The starting design is a 65-residue minibinder that lays two helices against a mostly helical surface of a DUF835 domain-containing protein from Thermococcus. The target sequence may be just one domain of that protein.

Target: MLMRGKIESKSPKVLSYTYLPRLISLTPDRKILITRKIPGEFSNSNVVHIWVTKLRHPQAVEPTNLHIIEQRAWDLLSTGGAKSVILDAFEYLLLENGLEKTLRFVGKLRDIALLSNADFYVTVGDGVDERVLAMLKRIVE

Starting binder: VLSRRQRRRLRRLLREYRFYVRRLRSFMREIRRNGGVSSEQIDAMYNLFQNLLDDVYDFLFEDVQ

The two are predicted to dock like this:
């Protein structure tokens, strides 16, 4: 509906959290989903679920263990195990790690995805500070 | 003598280094095969290298002294 004529002359990579279902179904390819949502919510989707939580679970990663998320993304993308990355945990990571570490982490994920010719998306909620959102868009887009 | 925390951090750093070297080799091979790469890919390699250097610096001057 929205993209006509010169389709996708520039595709946004920082999107509202409401776009998450659409991003997951955008292509049939496997996607790395980094999210606070429990794995059952997307169990029938073609995703590798990285559950950001302080709870113990085989798919869980503690929010301060950014390096584990980075290593999983690197391994999956480099072996062809996934074709895109969706970060749906930005605010939670921001809360738990602070601005500098979170933006550095986002930049690493974007660079890892780029080097693997994979798409990278970040979903955000309504409450993200305008300055932080601008910084995020500059890194991702 | 490194503490348990410091040894764990060093292992993480060495793993990050090995991942970067592997990617760099693949990147250089791609340049040779294709006659080039995009400026965004060059920037990505540079940014990942800078992050690695920052991590090395922080480890050496914050954790090891």
């Amino acid at each position: 509906m929205l993209m006509r004529g010169k389709i996708e002359s520039k595709s946004p990579k920082v999107l509202s959290y409401t776009y998450l279902p659409r991003l997951i179904s955008l292509t049939p390819d496997r996607k790395i989903l980094i999210t606070r949502k429990i794995p059952g919510e997307f169990s029938n989707s073609n995703v590798v679920h990285i559950w950001v939580t302080k709870l113990r679970h085989p798919q869980a990663v503690e929010p301060t263990n950014l390096h584990i998320i980075e290593q999983r993304a690197w391994d999956l993308l480099s072996t062809g195990g996934a074709k895109s990355v969706i970060l749906d945990a930005f605010e939670y990571l921001l809360l738990e790690n602070g601005l500098e570490k979170t933006l550095r982490f986002v930049g690493k994920l974007r660079d890892i995805a780029l080097l693997s010719n994979a798409d990278f998306y970040v979903t955000v909620g309504d409450g993200v500070d305008e300055r932080v959102l601008a910084m995020l868009k500059r890194i991702v887009e | 003598v490194l503490s348990r925390r410091q040894r764990r951090r060093l292992r993480r750093l060495l793993r990050e280094y090995r991942f970067y070297v592997r990617r760099l080799r693949s990147f250089m091979r791609e340049i040779r095969r294709n006659g080039g790469v995009s400026s965004e890919q060059i920037d990505a390699m540079y940014n990942l290298f800078q992050n690695l250097l920052d991590d090395v610096y922080d480890f050496l001057f914050e954790d090891v002294q």

The binder's first helix runs along target H67, Q71, W74 and D75 and reaches L115. Its second helix covers target D111, I112 and L115 and forms salt bridges with R104 and K108. All structures and outcomes here are a model's predictions, plausible but untested by experiment. Each variant makes substitutions in the running best, which is initially the starting design.

## Positions 27 and 48

Binder F27 rests on target L115, and binder L48 sits among target W74, D111, I112 and L115. What does F27M+L48W do?

The variant is a much poorer predicted binder, and the model cannot place it reliably. Tryptophan may be too bulky for the leucine's space, though F27M could also contribute.

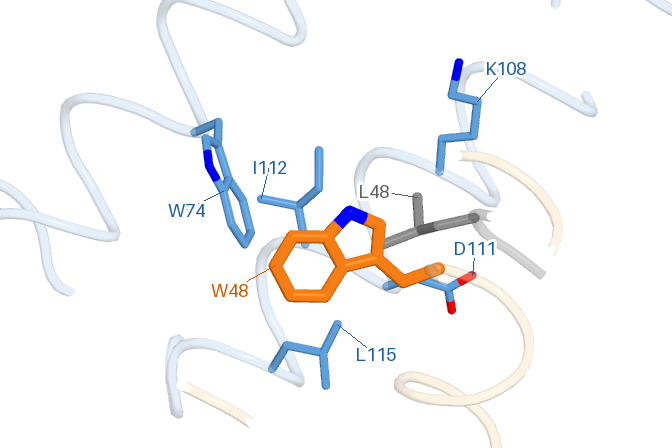
L48W beside target W74, I112 and L115, with the old side chain gray, the new one orange and target residues blue. Each close-up shows one of several predicted models, with close polar atoms joined by dashes; the discussion ignores those that don't recur across predictions.

## Positions 12, 22, 41 and 55

Binder R12 hydrogen-bonds to target H67, D55 pairs with target R104 and K108, and R22 and Q41 only graze the surface. How does R12F+R22Q+Q41L+D55G fare?

It is a poorer predicted binder, with an uncertain pose. Glycine removes the salt bridges and tends to loosen helices, one possible cause among several.

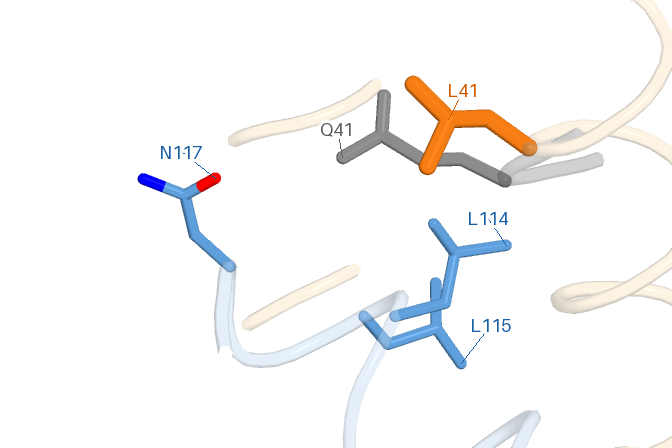
Q41L near target L114, L115 and N117.

## Positions 26 and 41

Binder S26 has no lasting contact, while Q41 brushes target L114, L115 and N117. What comes of S26A+Q41K?

This is a much better predicted binder and becomes the running best. K41 lies against both target leucines and hydrogen-bonds to N117, probably helped by its long stem and polar tip. A26 has no steady partner but may stabilize its helix.

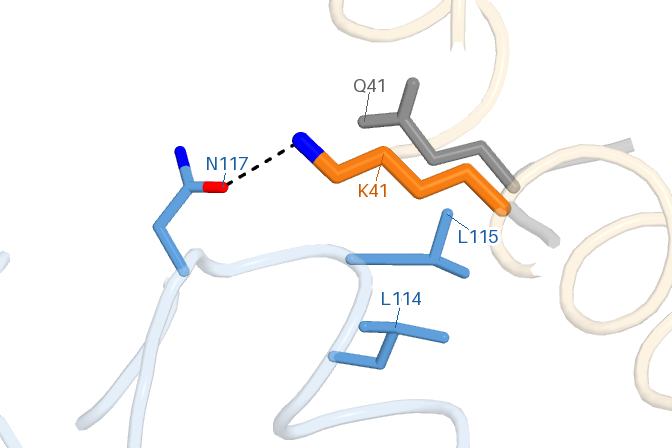
Q41K near target L114, L115 and N117.

## Positions 23 and 45

Binder R23 touches target W74 and L115, hydrogen-bonding to S116 and the L115 backbone. Binder M45 also meets L115. What happens with R23E+M45N?

A much poorer predicted binder results, with no dependable placement. Both substitutions put shorter, polar side chains beside L115, which may leave it poorly covered.

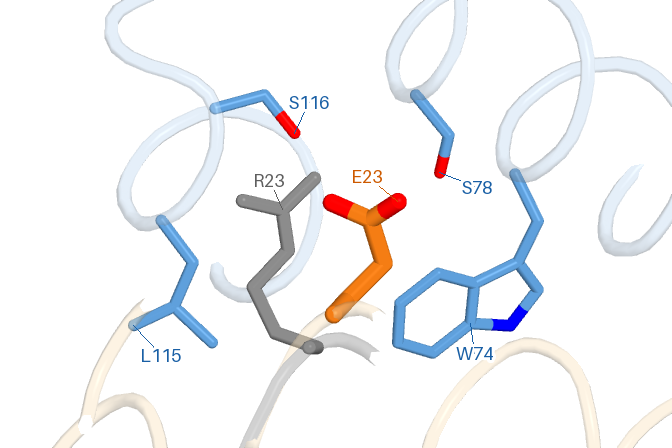
R23E, overlaid on the earlier pose, near target W74, L115 and S116.

## Positions 19 and 48

Binder F19 lies across target Q71, W74 and D75, and L48 now contacts target W74, D111 and I112. How does F19Y+L48V compare?

The pair makes a poorer predicted binder. Y19 adds a hydrogen bond to target D75, but V48 reaches only W74. Binder E16 also loses its salt bridge to target K108, and K41 leaves target L115. These losses likely outweigh the new bond.

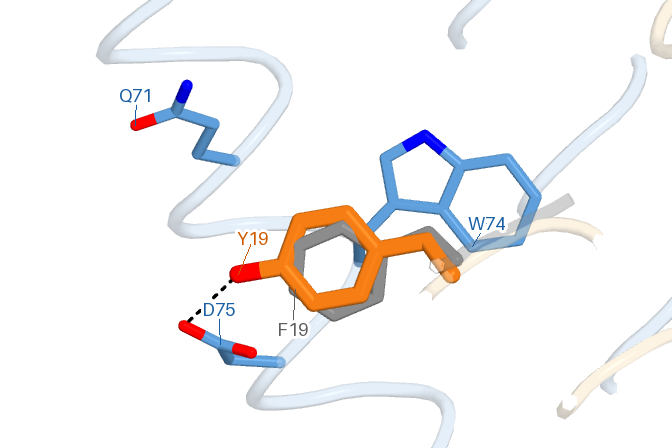
F19Y beside target Q71, W74 and D75.

## Positions 23 and 48

Binder R23 and L48 both lean on target W74. What follows from R23N+L48F?

The variant is a much poorer predicted binder whose position is unresolved. Asparagine may be too short and polar to cover the tryptophan, and a rigid ring may fit badly at 48.

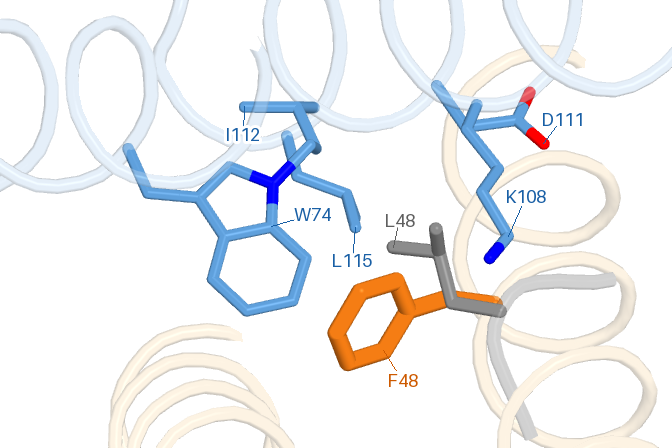
L48F among target W74, D111, I112 and L115.

## Positions 41 and 44

Binder K41 spans target L114, L115 and N117, while A44 sits against target D111 and L115. What is the effect of K41V+A44V?

It gives a much poorer predicted binder, without a trustworthy pose. Valine cannot make lysine's hydrogen bond, and its branches may crowd the space at 44.

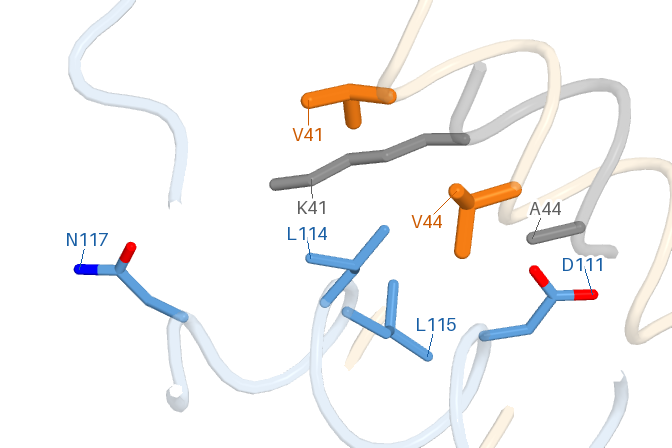
K41V+A44V near target D111, L114, L115 and N117.

## Positions 12 and 16

Binder R12 bonds to target H67, and E16 pairs with target K108. Where does R12Q+E16P lead?

The model finds a much poorer predicted binder and no clear arrangement. Proline is the likelier cause, since it interrupts a helix's backbone hydrogen bonds.

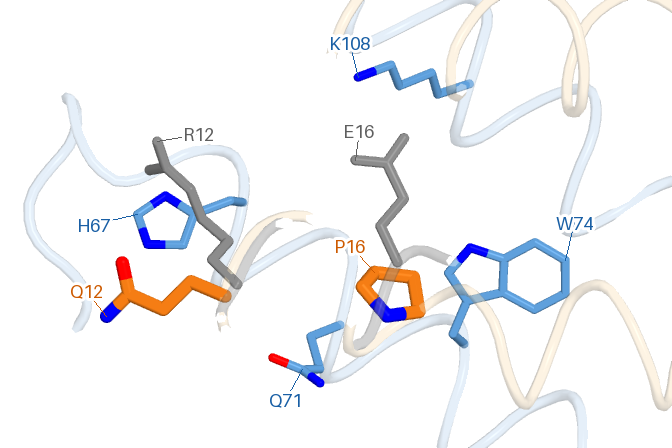
R12Q+E16P near target H67 and K108.

## Positions 16, 27, 48 and 51

Binder E16 and N51 contact target K108, F27 meets target L115, and L48 touches target W74, D111 and I112. What about E16A+F27W+L48A+N51W?

This is a much poorer predicted binder, and its docking is uncertain. Alanine at 48 could leave a cavity that tryptophans elsewhere cannot fill, but the individual effects are inseparable.

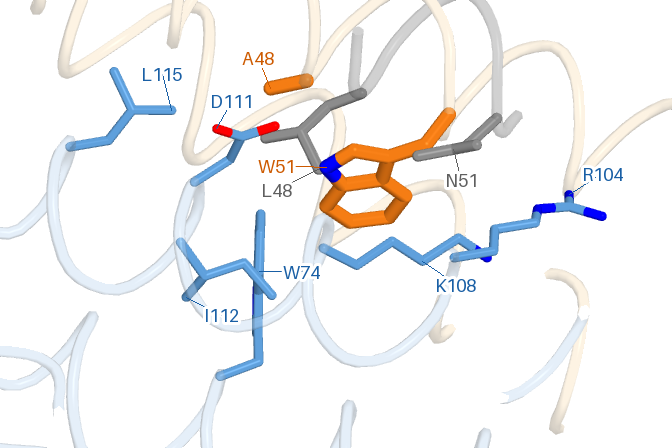
L48A+N51W near target W74, R104, K108 and I112.

## Positions 12 and 19

Binder R12 bonds to target H67, and F19 covers target Q71, W74 and D75. How does R12Q+F19M perform?

It is a poorer predicted binder. Q12 preserves the H67 contact and hydrogen bond, whereas M19 retains only W74. Reduced coverage at 19 is the likelier explanation.

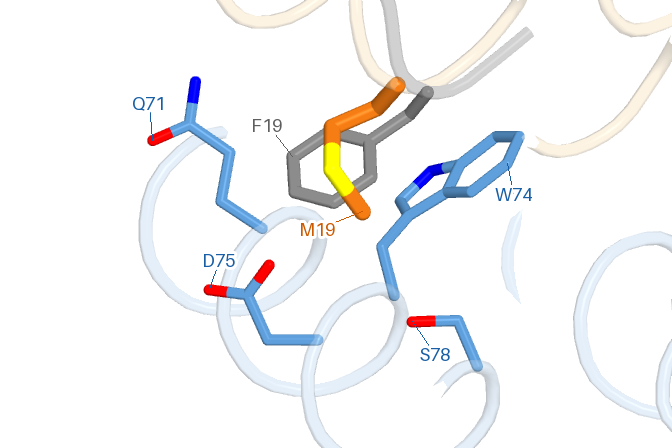
F19M beside target Q71, W74 and D75.

## Positions 19, 23, 47 and 48

Binder F19, R23 and L48 surround target W74, while N47 skims target D111. What does F19M+R23W+N47Y+L48W bring?

The outcome is a much poorer predicted binder that the model cannot seat with confidence. The added rings may overfill the space around W74.

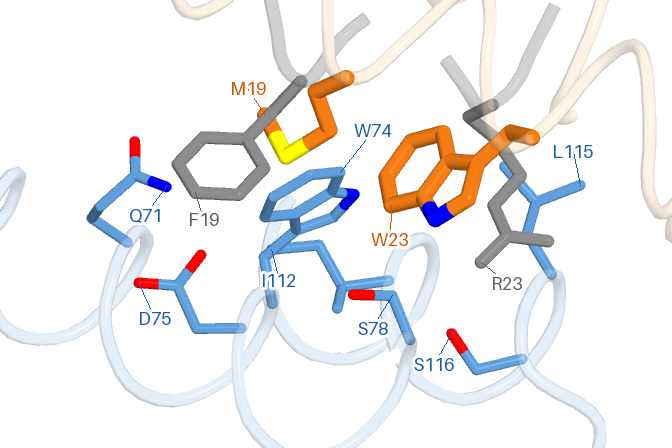
F19M+R23W near target Q71, W74 and L115.

## Positions 15 and 40

Binder R15 lies along target Q71 and hydrogen-bonds to it, and E40 touches target L114. What results from R15D+E40Y?

The variant is a poorer predicted binder. D15 has no steady partner, probably because it is too short, and Y40 only grazes L114.

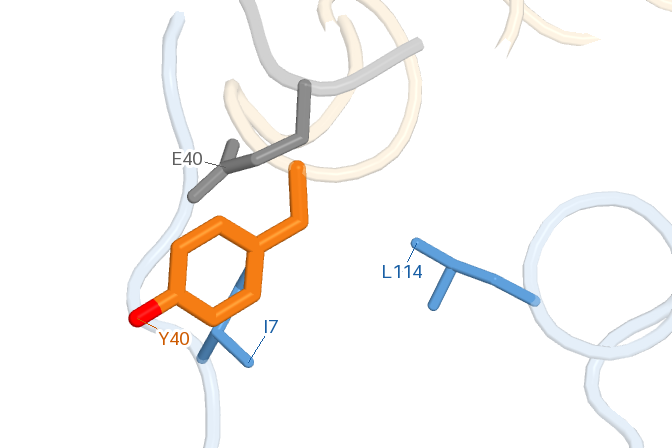
E40Y near target I7 and L114.

## Positions 15 and 22

Binder R15 bonds to target Q71, while R22 just brushes target S78. How does R15K+R22M turn out?

It is about as good a predicted binder, and the running best stands. K15 still lies against Q71 without the hydrogen bond, suggesting that reach matters more than that bond. M22 remains peripheral.

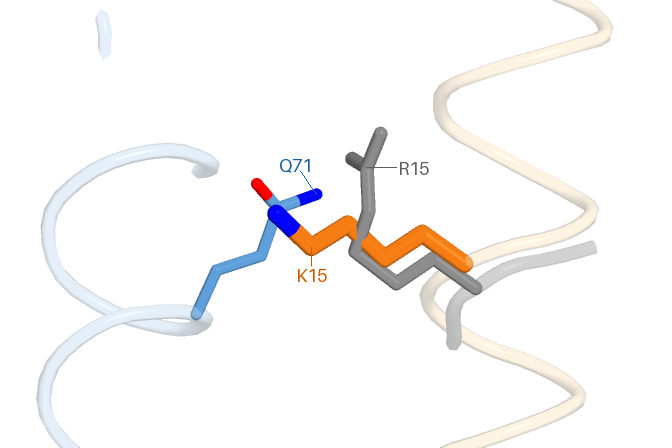
R15K beside target Q71.

## Positions 19 and 23

Binder F19 covers target Q71, W74 and D75, and R23 contacts target W74, L115 and S116. What happens with F19L+R23E?

The result is a better predicted binder and the new running best. L19 keeps phenylalanine's partners, while E23 hydrogen-bonds to W74 and touches L115. Binder Y20 also reaches W74, and R12 gains a backbone hydrogen bond with target Q71. Against this, binder N51 and D55 lose target K108, and E16 nears the like-charged target E70.

A closer fit around W74 may explain the gain. R23E also appeared with M45N, so that earlier loss probably depended on M45N or on the combination.

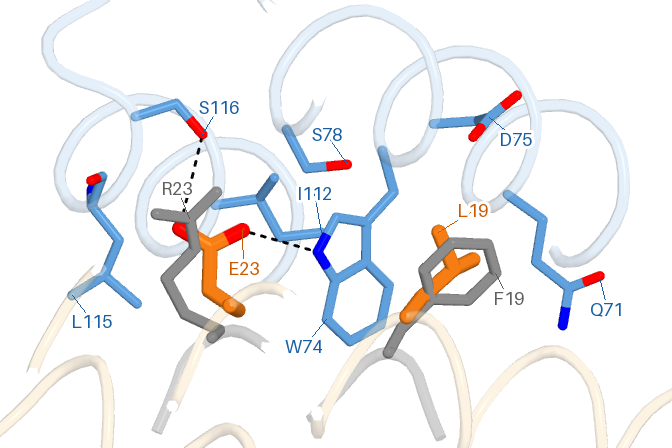
F19L+R23E near target Q71, W74, D75 and L115.

## Positions 5, 8, 12 and 23

Binder R5 and R8 lack steady contacts, R12 engages target H67 and Q71, and E23 meets target W74 and L115. What does R5K+R8K+R12E+E23I do?

It yields a better predicted binder, which takes over as the running best. The pose shifts, and I23 settles against target W74 and I112. E12 touches target H67, K8 grazes target N65, and K5 stays free.

Binder A26 now meets W74, while L19 and Y20 reach target E70. Contacts from binder R15 to Q71, L19 to D75 and Y20 to W74 disappear. Hydrophobic burial at 23 plausibly helps, though its share is unknown.

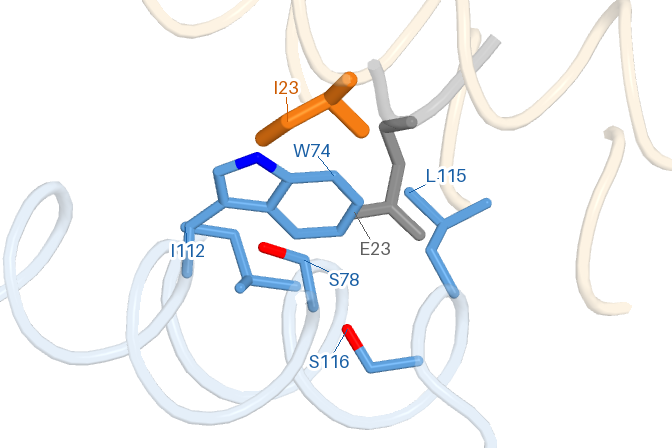
E23I near target W74, I112 and L115.

## Positions 16, 27, 48 and 55

Binder E16 and D55 both pair with target K108, and D55 also with R104. Binder F27 covers target L115, and L48 meets target K108, D111 and I112. How does E16F+F27E+L48I+D55Q fare?

It is a much poorer predicted binder, with no reliable pose. Removing salt bridges, putting charge beside L115 and changing the branching at 48 could each contribute.

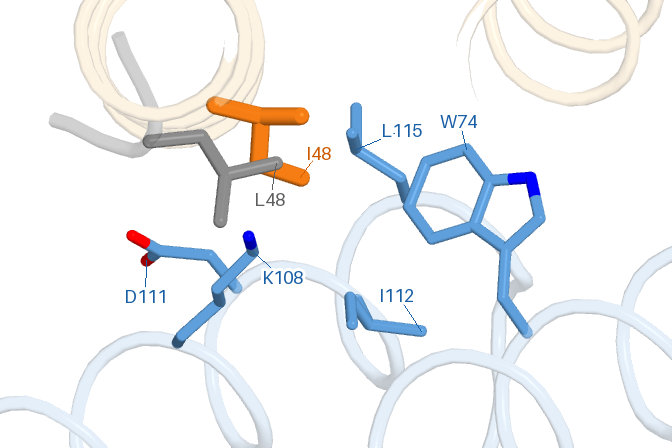
L48I among target K108, D111 and I112.

## Positions 16 and 20

Binder E16 pairs with target K108 but sits against the like-charged E70, to which binder Y20 hydrogen-bonds. What comes of E16V+Y20Q?

The variant is a comparable predicted binder and is not carried forward. V16 touches target H67, and Q20 has no steady contact. Binder K41 regains target L114, while M45 leaves L115. Relief from charge repulsion may offset the lost bonds.

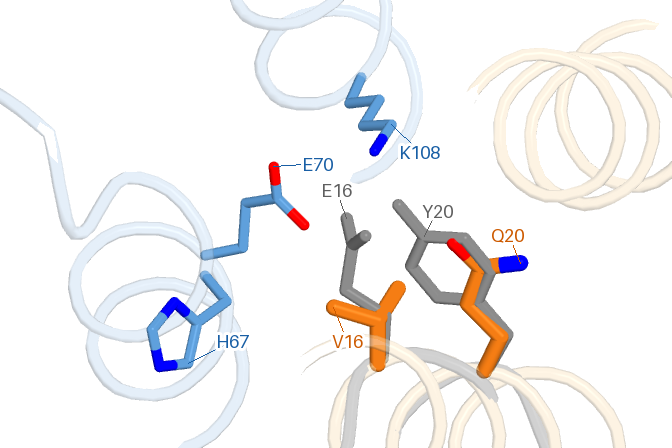
E16V+Y20Q near target H67, E70 and K108.

## Positions 51 and 55

Binder N51 lies against target R104 and K108, and D55 forms salt bridges with both. What does N51S+D55E change?

This is roughly as good a predicted binder, so the running best stays. S51 only skims those residues, but E55 pairs with K108 and rests against R104. Keeping an acid here probably preserves the attraction.

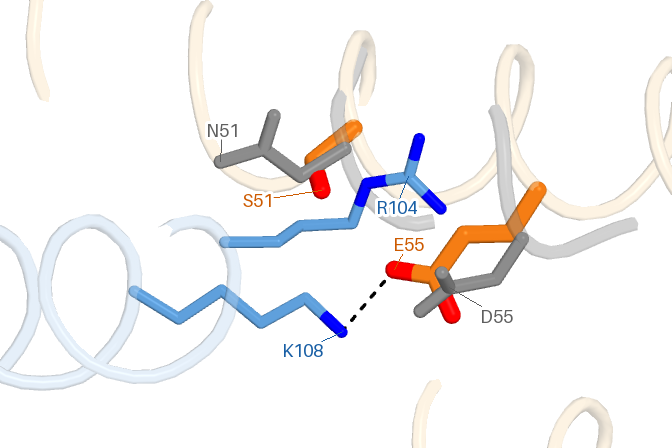
N51S+D55E near target R104 and K108.

## What the predictions favor

The best design overall carries R5K+R8K+R12E+F19L+R23I+S26A+Q41K relative to the start. It is a much better predicted binder, with a confidently modelled interface.

Final binder: VLSRKQRKRLRELLREYRLYVRILRAFMREIRRNGGVSSEKIDAMYNLFQNLLDDVYDFLFEDVQ

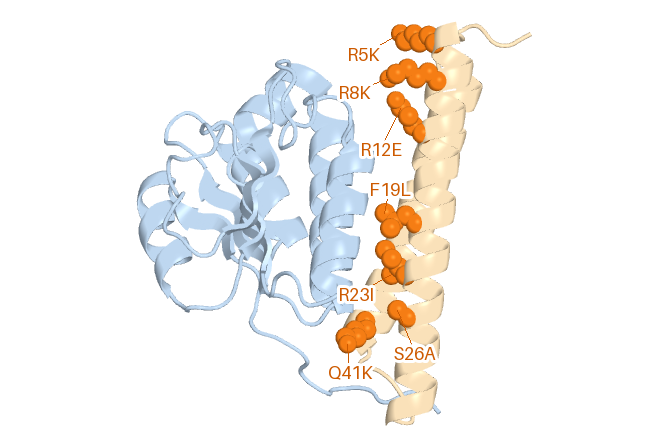
The final complex, with the target pale blue, the binder pale orange and side chains that differ from the start as orange spheres.

The predictions favor close, mostly hydrophobic cover over target W74, I112 and L115. Binder L19, I23 and A26 surround W74, while F27, A44 and M45 meet L115. Binder L48 lies against target K108, D111 and I112. Every variant replacing it is a poorer predicted binder, though none changes it alone.

At the edges, the model favors a long, polar-tipped side chain such as lysine at binder position 41, reaching target N117. It also favors an acid at 55, facing target R104 and K108. In the final design, binder D58 adds a salt bridge to R104, and R22 one to target D75. Binder positions 12, 15, 16, 20, 22 and 51 accept some variation.

Because the substitutions come in groups, the cautions are inferences. The predictions argue against resizing binder L48, enlarging A44, putting polar residues at 27 or 45, and placing proline or glycine in the contacting helices.